The target was a MEDS domain-containing protein from Cuniculiplasma.

Target sequence: MLIYAPGKEDHREKSLKELVNLIIGKNPGRIFISLESGSEAVRNKLTEEFKNIPVNVVECDFAGKVPDKGQSTDLQVKRKVLELGLDTIAKYVENINESVESLNSEITMSLFRAFFIFYSNAMPEDYEILYEDRRMCILGKLVHEKIEQGDLLIVSPWDAYWFKDEFEKIKY

Starting minibinder: MDFFEILPKKGDGDKSRRVAPFFQKLLELMSSDNSEELRKFVEENEEAIEDAWDFLRDFADRFQ

Backbone model:
């Protein structure tokens, strides 16, 4: 299974061109798309380019889920620490946003893994609500569709490391 | 712990040696119930926290 992260939505046009060339070379059996936003636009583009490859959007609706609404000063301090990290990683992503190769590099995956391991240990309930529940829901749908090695999964750069690690665990 | 093995353990100068223990201390405080110690640490070290995150970004940039 090939896991590829396109760039941020407003820069996605160039990384999508690179992705189209990769799809030509790899010729996957199916394409699954699960982006935070713009999944249908990518589906439409890839369906237009590749009439012989099924392209499926897989989504789980977690909009409006928020951690504990009663916010203590302690929770605000913890969230500030994590926000500083998110902002820093977002700047890194902006610098490589048009390169599918860079977005999928081992060092990029390691950066995201390190951050989200820290996040999950520091604020496990926030991590569960904001990231893990959605990721687990998407994974469940992909497994139900019997996603296989010849398929392509397109996810956000923020999620790519997680799906790679999870599919390795289930010995896919 | 996989998190601490991912962090840069070796590099030039004192920043590399300080980043992993700094994140470990921060994580211990964030995981504890001692909210006063956490608040004080973050208040006194806000710039150092920003610098630690920036170090990880710069490390990733260098090893692209």
């Amino acid at each position: 299974m090939l896991i590829y992260a396109p760039g941020k939505e407003d820069h996605r046009e160039k990384s999508l061109k690179e992705l189209v060339n990769l799809i030509i070379g790899k010729n996957p059996g199916r394409i699954f798309i699960s982006l935070e936003s713009g999944s249908e636009a990518v589906r439409n583009k890839l369906t237009e380019e590749f009439k012989n490859i099924p392209v499926n959007v897989v989504e789980c609706d977690f909009a409006g889920k928020v951690p504990d609404k009663g916010q203590s000063t302690d929770l605000q301090v913890k969230r500030k620490v994590l926000e500083l990290g998110l902002d820093t990683i977002a700047k890194y992503v902006e610098n490589i946003n048009e390169s599918v190769e860079s977005l999928n590099s081992e060092i990029t995956m390691s950066l995201f893994r390190a951050f989200f391991i820290f996040y999950s240990n520091a604020m496990p309930e926030d991590y569960e609500i904001l990231y893990e529940d959605r990721r687990m829901c998407i994974l469940g749908k992909l497994v139900h569709e019997k996603i296989e090695q010849g398929d392509l999964l397109i996810v956000s750069p923020w999620d790519a490391y997680w799906f790679k690690d999870e599919f390795e665990k289930i010995k896919y | 712990m996989d998190f601490f093995e991912i962090l840069p353990k070796k590099g030039d100068g004192d920043k590399s040696r300080r980043v992993a223990p700094f994140f470990q201390k921060l994580l211990e405080l964030m995981s504890s119930d001692n909210s006063e110690e956490l608040r004080k640490f973050v208040e006194e070290n806000e710039e150092a926290i920003e610098d630690a995150w920036d170090f990880l970004r710069d490390f990733a940039d260098r090893f692209q």

All structures and effects described here came from computational prediction, and none was measured.

## Round 1

Phe3Glu/Phe4Met ranked lower than the starting design. In the binder's first helix, Phe3 had rested against target Ala114 and Phe118, while Phe4 had no consistent contact. Losing both aromatic rings may have weakened hydrophobic packing, but the variant could not be placed reliably on the target.

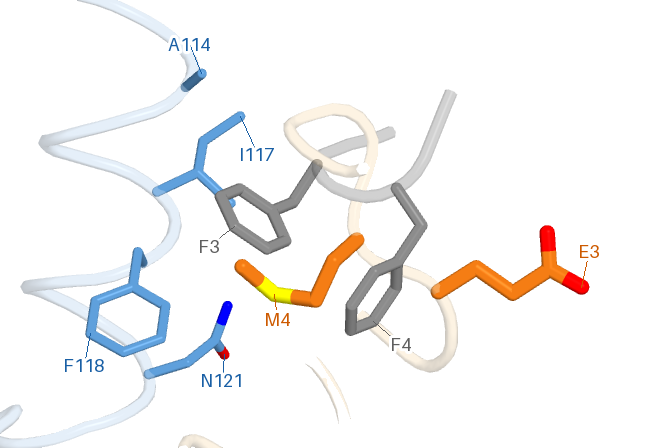
Phe3Glu/Phe4Met overlaid on the earlier pose near Ala114 and Phe118, with old side chains gray, new ones orange and target residues blue. In every panel, a dashed line is a polar contact in that particular model; the text counts only contacts that most of the models share.

## Round 2

Met30Glu/Arg57Trp was computed to be unfavorable. Binder Met30, in the second helix, had nestled among target Lys78, Val81, Leu82, Phe118 and Ala122, a largely nonpolar site probably ill-suited to a carboxylate. Arg57, in the third helix, had lain against target Thr88 and Tyr92. The new pose was uncertain, and either substitution could have been responsible.

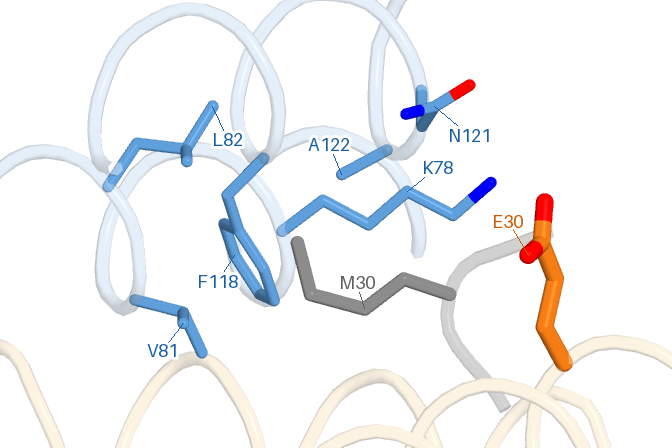
Met30Glu overlaid on the earlier pose near target Lys78, Val81 and Phe118.

## Round 3

Ser31Thr/Gln64Asn was predicted to boost binding and became the incumbent. Binder position 31 only grazed the target with either side chain. At the C-terminus, Asn64 kept glutamine's hydrogen bonds to target Tyr92 and Thr108, added one to Ser105, and traded packing on Tyr92 for Ser102 and Ile107. The shorter amide seemed to fit this polar cluster better, though it was not tested alone.

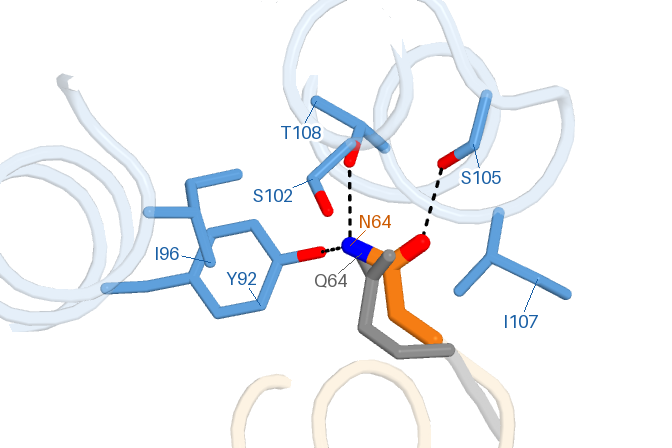
Gln64Asn with target Tyr92, Ser102, Ser105 and Thr108.

## Round 4

Arg39Glu/Ala60Val underperformed in silico. Binder Arg39 had only brushed target Thr73 and Val77, whereas Ala60 sat against Tyr92 and Leu111. Glutamate might have repelled the target's nearby Asp74, or branched valine might have crowded the alanine's site. No dependable pose emerged to distinguish these possibilities.

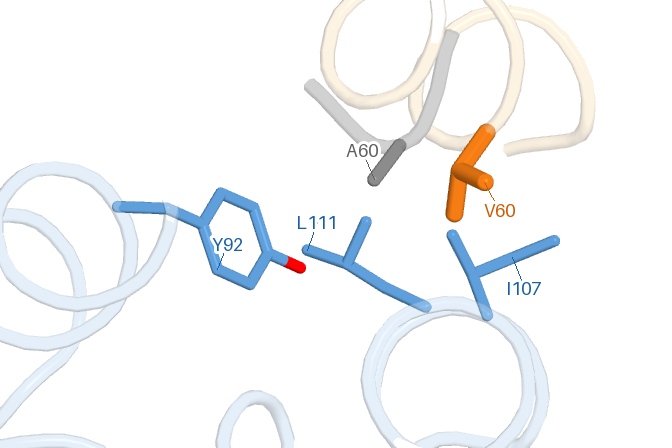
Ala60Val overlaid on the earlier pose near target Tyr92 and Leu111.

## Round 5

Phe23Met/Asp61Glu was expected to be a much stronger binder and took over as incumbent. Binder Met23 preserved the contact with target Phe118. Glu61 stayed against target Tyr92 and also hydrogen-bonded to Asn95, presumably thanks to its extra methylene. Nearby, binder Arg57 gained packing on target Lys91, and Asn64 bonded to the backbone of target Ser102. These gains clustered around the C-terminus, but Met23 may also have contributed.

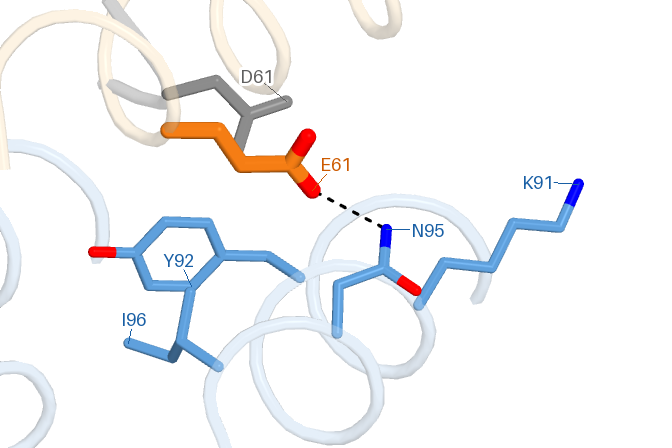
Asp61Glu with target Lys91, Tyr92 and Asn95.

## Round 6

Phe3Glu/Ser35Gly ranked about level with the incumbent, which was retained. Binder Glu3 lay against target Arg113, Ala114 and Ile117, while Gly35 gave up serine's hydrogen bond to target Asp74. Binder Phe4 took over the contact with target Phe118, which may have cushioned the loss of Phe3.

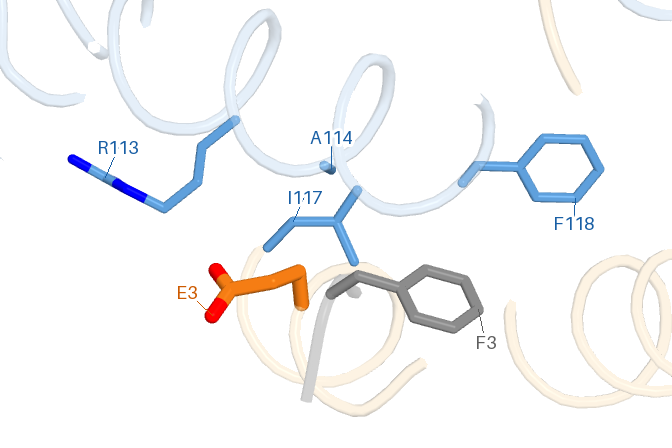
Phe3Glu with target Arg113, Ala114, Ile117 and Phe118.

## Round 7

Phe3Glu/Phe4Met, now made on the current incumbent, was predicted to diminish binding. Binder Glu3 touched only target Ile117, and Met4 found no lasting contact. Unlike in round 6, neither position covered target Phe118, suggesting that Phe4 was a useful reserve when Phe3 was replaced.

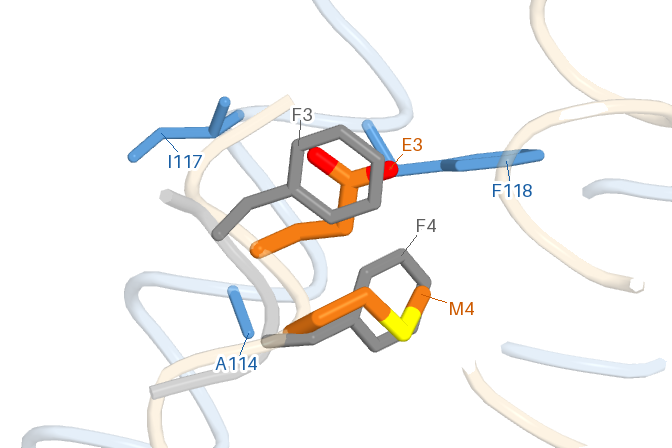
Phe3Glu/Phe4Met with target Ala114, Ile117 and Phe118.

## Round 8

Asp2Glu/Ile6Lys ranked lower. Binder position 2 had no persistent target contact with either acid. Ile6 had skimmed target Ser110 and Leu111, and its replacement put a positive charge near target Arg113. Repulsion was a plausible cause, although the lysine was not tested separately.

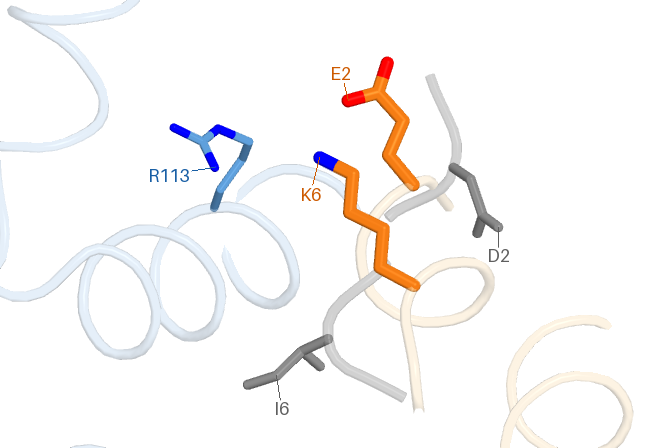
Ile6Lys and Asp2Glu with target Arg113, the old binder overlaid on the new pose.

## Round 9

Phe3Leu/Glu50Val was computed to be roughly neutral and was not adopted. Binder Leu3 met target Ile117 and Phe118, and Phe4 also reached Phe118, so that patch stayed covered. Binder Val50 leaned on target Leu84 as glutamate had, hinting that this contact did not need a charge.

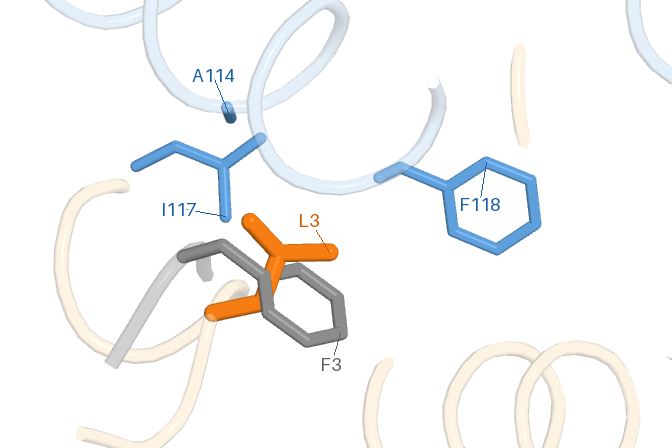
Phe3Leu with target Ala114, Ile117 and Phe118.

## Round 10

Leu27Glu/Met30Ser was expected to be a far weaker binder. Both original binder residues had pressed against target Phe118 and Ala122, with Met30 also reaching Lys78 and Val81. A charged side chain and a small polar one probably could not replace that hydrophobic bulk, and the variant had no trustworthy pose.

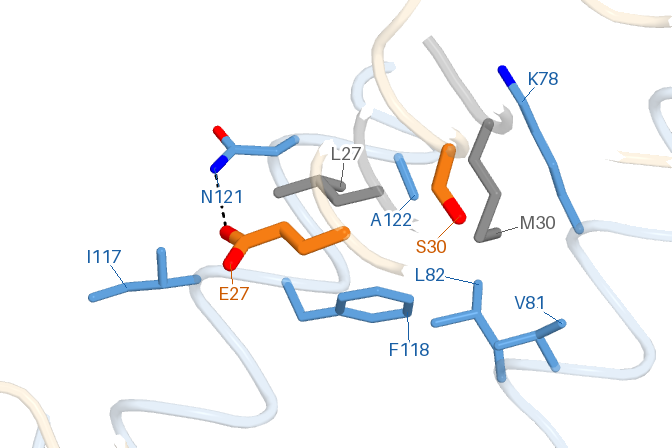
Met30Ser and Leu27Glu with target Val81, Phe118 and Ala122.

## Round 11

Phe3Lys/Glu46Asp was computed to be unfavorable. Binder Lys3 lost touch with the target, although Phe4 again stepped onto target Phe118. Binder Glu46 had formed a salt bridge with target Lys80, which Asp46, perhaps too short, did not maintain. Either loss could have mattered.

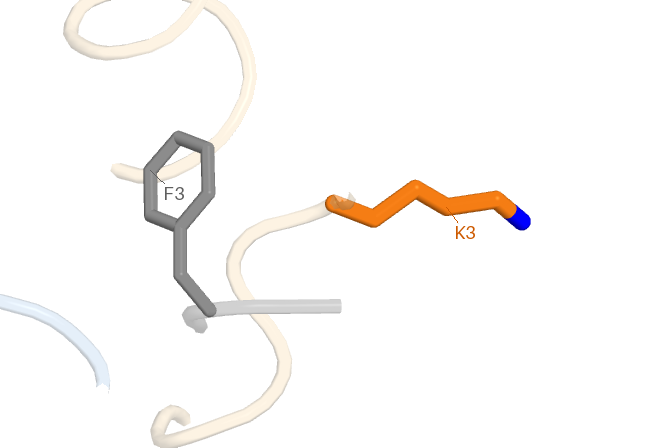
Phe3Lys, with the old binder overlaid on the new pose and no target residue close enough to draw.

## Round 12

Phe3Tyr/Ile49Trp ranked far lower. Binder Ile49 had made only glancing contact with target Val81 and Leu84. A bulky indole might have disturbed the surrounding helices, while tyrosine added a hydroxyl to the ring that had contacted target Ala114 and Phe118. With the pose unresolved, both explanations remained tentative.

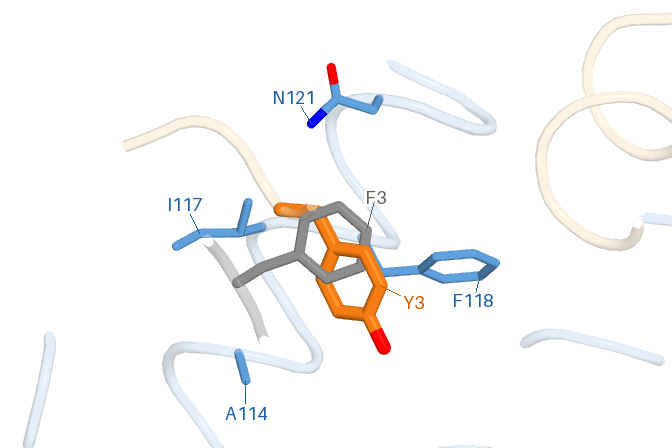
Phe3Tyr with target Ala114, Ile117 and Phe118.

## Round 13

Phe3Tyr/Leu27Trp underperformed by a wide margin in silico. Binder Tyr3 contacted target Ile117 instead of Ala114 and Phe118. Trp27 kept target Phe118 but lost leucine's contacts with Asn121 and Ala122. Binder Thr31 picked up Asn121, but Met23 came away from Phe118, suggesting that the larger side chains disrupted the fit around that ring.

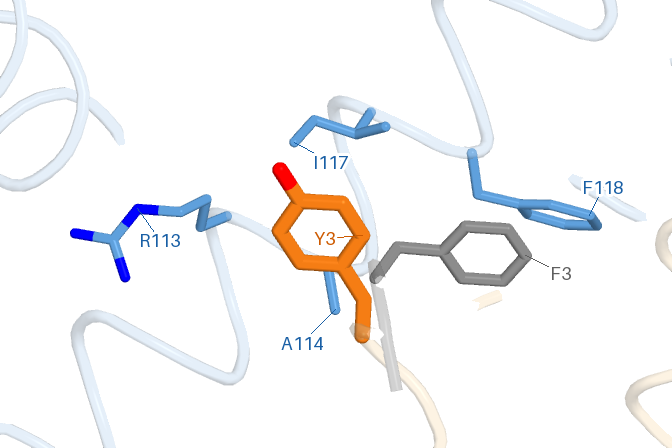
Phe3Tyr with target Arg113, Ala114, Ile117 and Phe118.

## Round 14

Leu38Val/Arg57Gln was predicted to diminish binding sharply. Binder Leu38 had packed against target Val77 and Lys78, and Arg57 against Thr88, Lys91 and Tyr92. Removing the positive charge beside Lys91 did not rescue the pair. Shorter side chains may have sacrificed packing, though the new pose was too uncertain to tell.

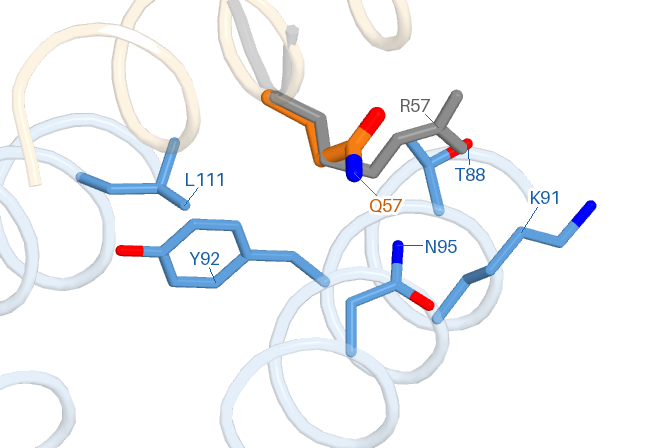
Arg57Gln with target Thr88, Lys91 and Tyr92.

## Round 15

Arg39His/Asn64Ser was computed to be strongly unfavorable. Binder His39 retained contact with target Thr73 and Val77 and added a hydrogen bond to Asp74, while binder Ser35 lost its packing there. Ser64 merely touched target Tyr92, forfeiting asparagine's hydrogen bonds to Tyr92, Ser102, Ser105 and Thr108. Losing that network was the likelier cause, as a short hydroxyl cannot bridge partners the way an amide does.

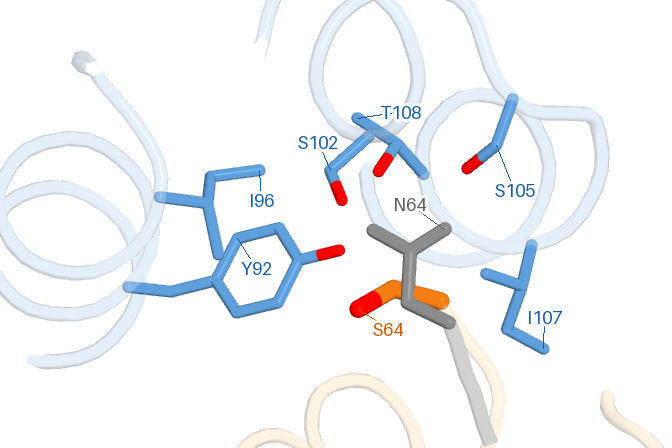
Asn64Ser with target Tyr92, Ser102, Ser105 and Thr108.

## Round 16

Leu7Ile/Glu43Ser outperformed the incumbent in silico and replaced it. Neither binder position held a regular target contact before or after, so direct contacts did not explain the gain. Binder Arg39 did acquire a salt bridge with target Asp74, as Ser35 lost packing on that residue. Removing Glu43, one helical turn away, may have freed the arginine.

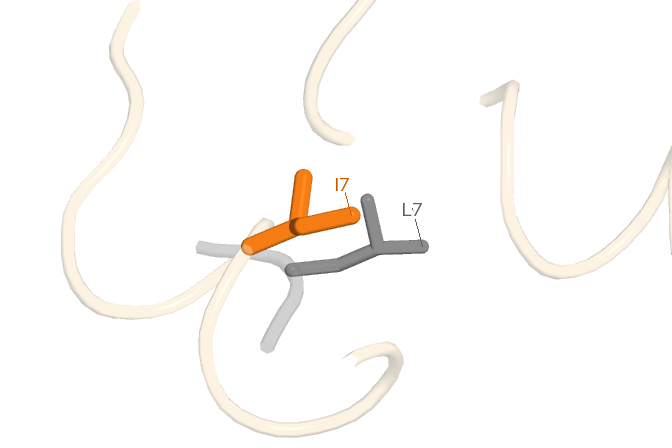
Leu7Ile, with no target residue close enough to draw.

## Round 17

Phe4Met/Leu27Ser was expected to be a weaker binder. Binder Met4 lost the contact Phe4 had by then made with target Ala114, and Phe3 shifted from target Ser110 and Leu111 to Ala114 and Phe118. Binder Ser27 still touched Phe118 but no longer Asn121 or Ala122, consistent with an underfilled site. Binder Trp53 also lost its hydrogen bond to the backbone of target Val81.

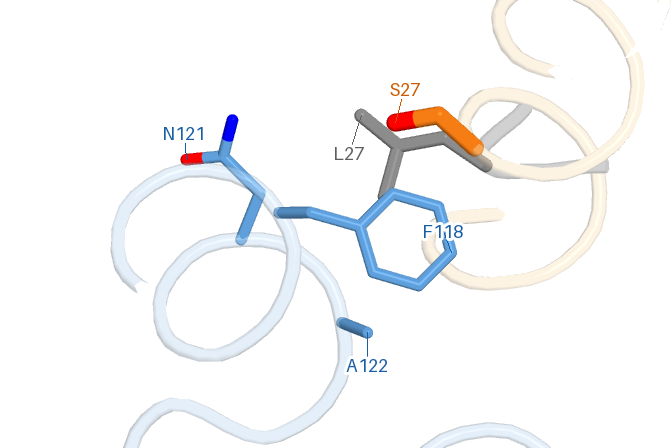
Leu27Ser with target Phe118, Asn121 and Ala122.

## What the predictions favored

The best design came from round 16 and carried Leu7Ile/Phe23Met/Ser31Thr/Glu43Ser/Asp61Glu/Gln64Asn. It ranked far higher than the start, with a confidently predicted interface.

Final sequence: MDFFEIIPKKGDGDKSRRVAPFMQKLLELMTSDNSEELRKFVSENEEAIEDAWDFLRDFAERFN

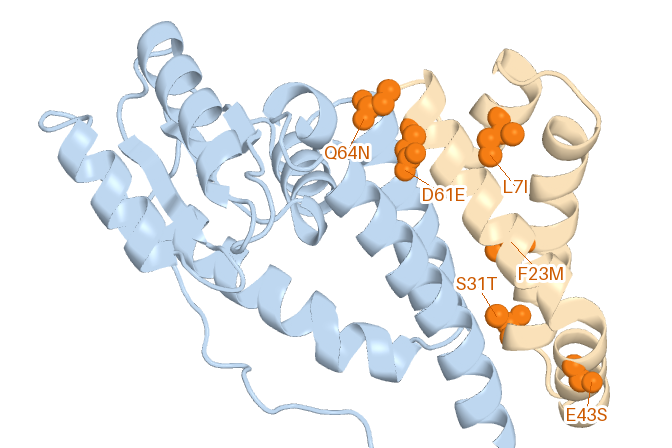
The final complex, with the target pale blue, the binder pale orange and side chains that differ from the start as orange spheres.

The predictions favored hydrophobic coverage of target Val77, Val81, Phe118 and Ala122, supplied by binder Met23, Leu26, Leu27, Met30, Leu38 and Val42. Binder Trp53, never varied, added broad packing and a hydrogen bond to the target's backbone. The first helix was more forgiving, since Phe3 could become leucine or glutamate in designs that kept Phe4.

Around that core, the models favored polar groups of the right length: binder Asn64 among target Tyr92, Ser102, Ser105 and Thr108, Glu61 reaching Asn95, Glu46 paired with Lys80, and Arg39 with Asp74. Binder Arg57 and the small Ala60 completed the packing on target Tyr92.

The predictions argued against polar replacements at binder positions 27 and 30, tryptophan at 27, 49 or 57, tyrosine at 3, methionine at 4, lysine near target Arg113, and shortening Leu38, Glu46, Arg57 or Asn64. Because substitutions were always made in pairs, these preferences remained inferences.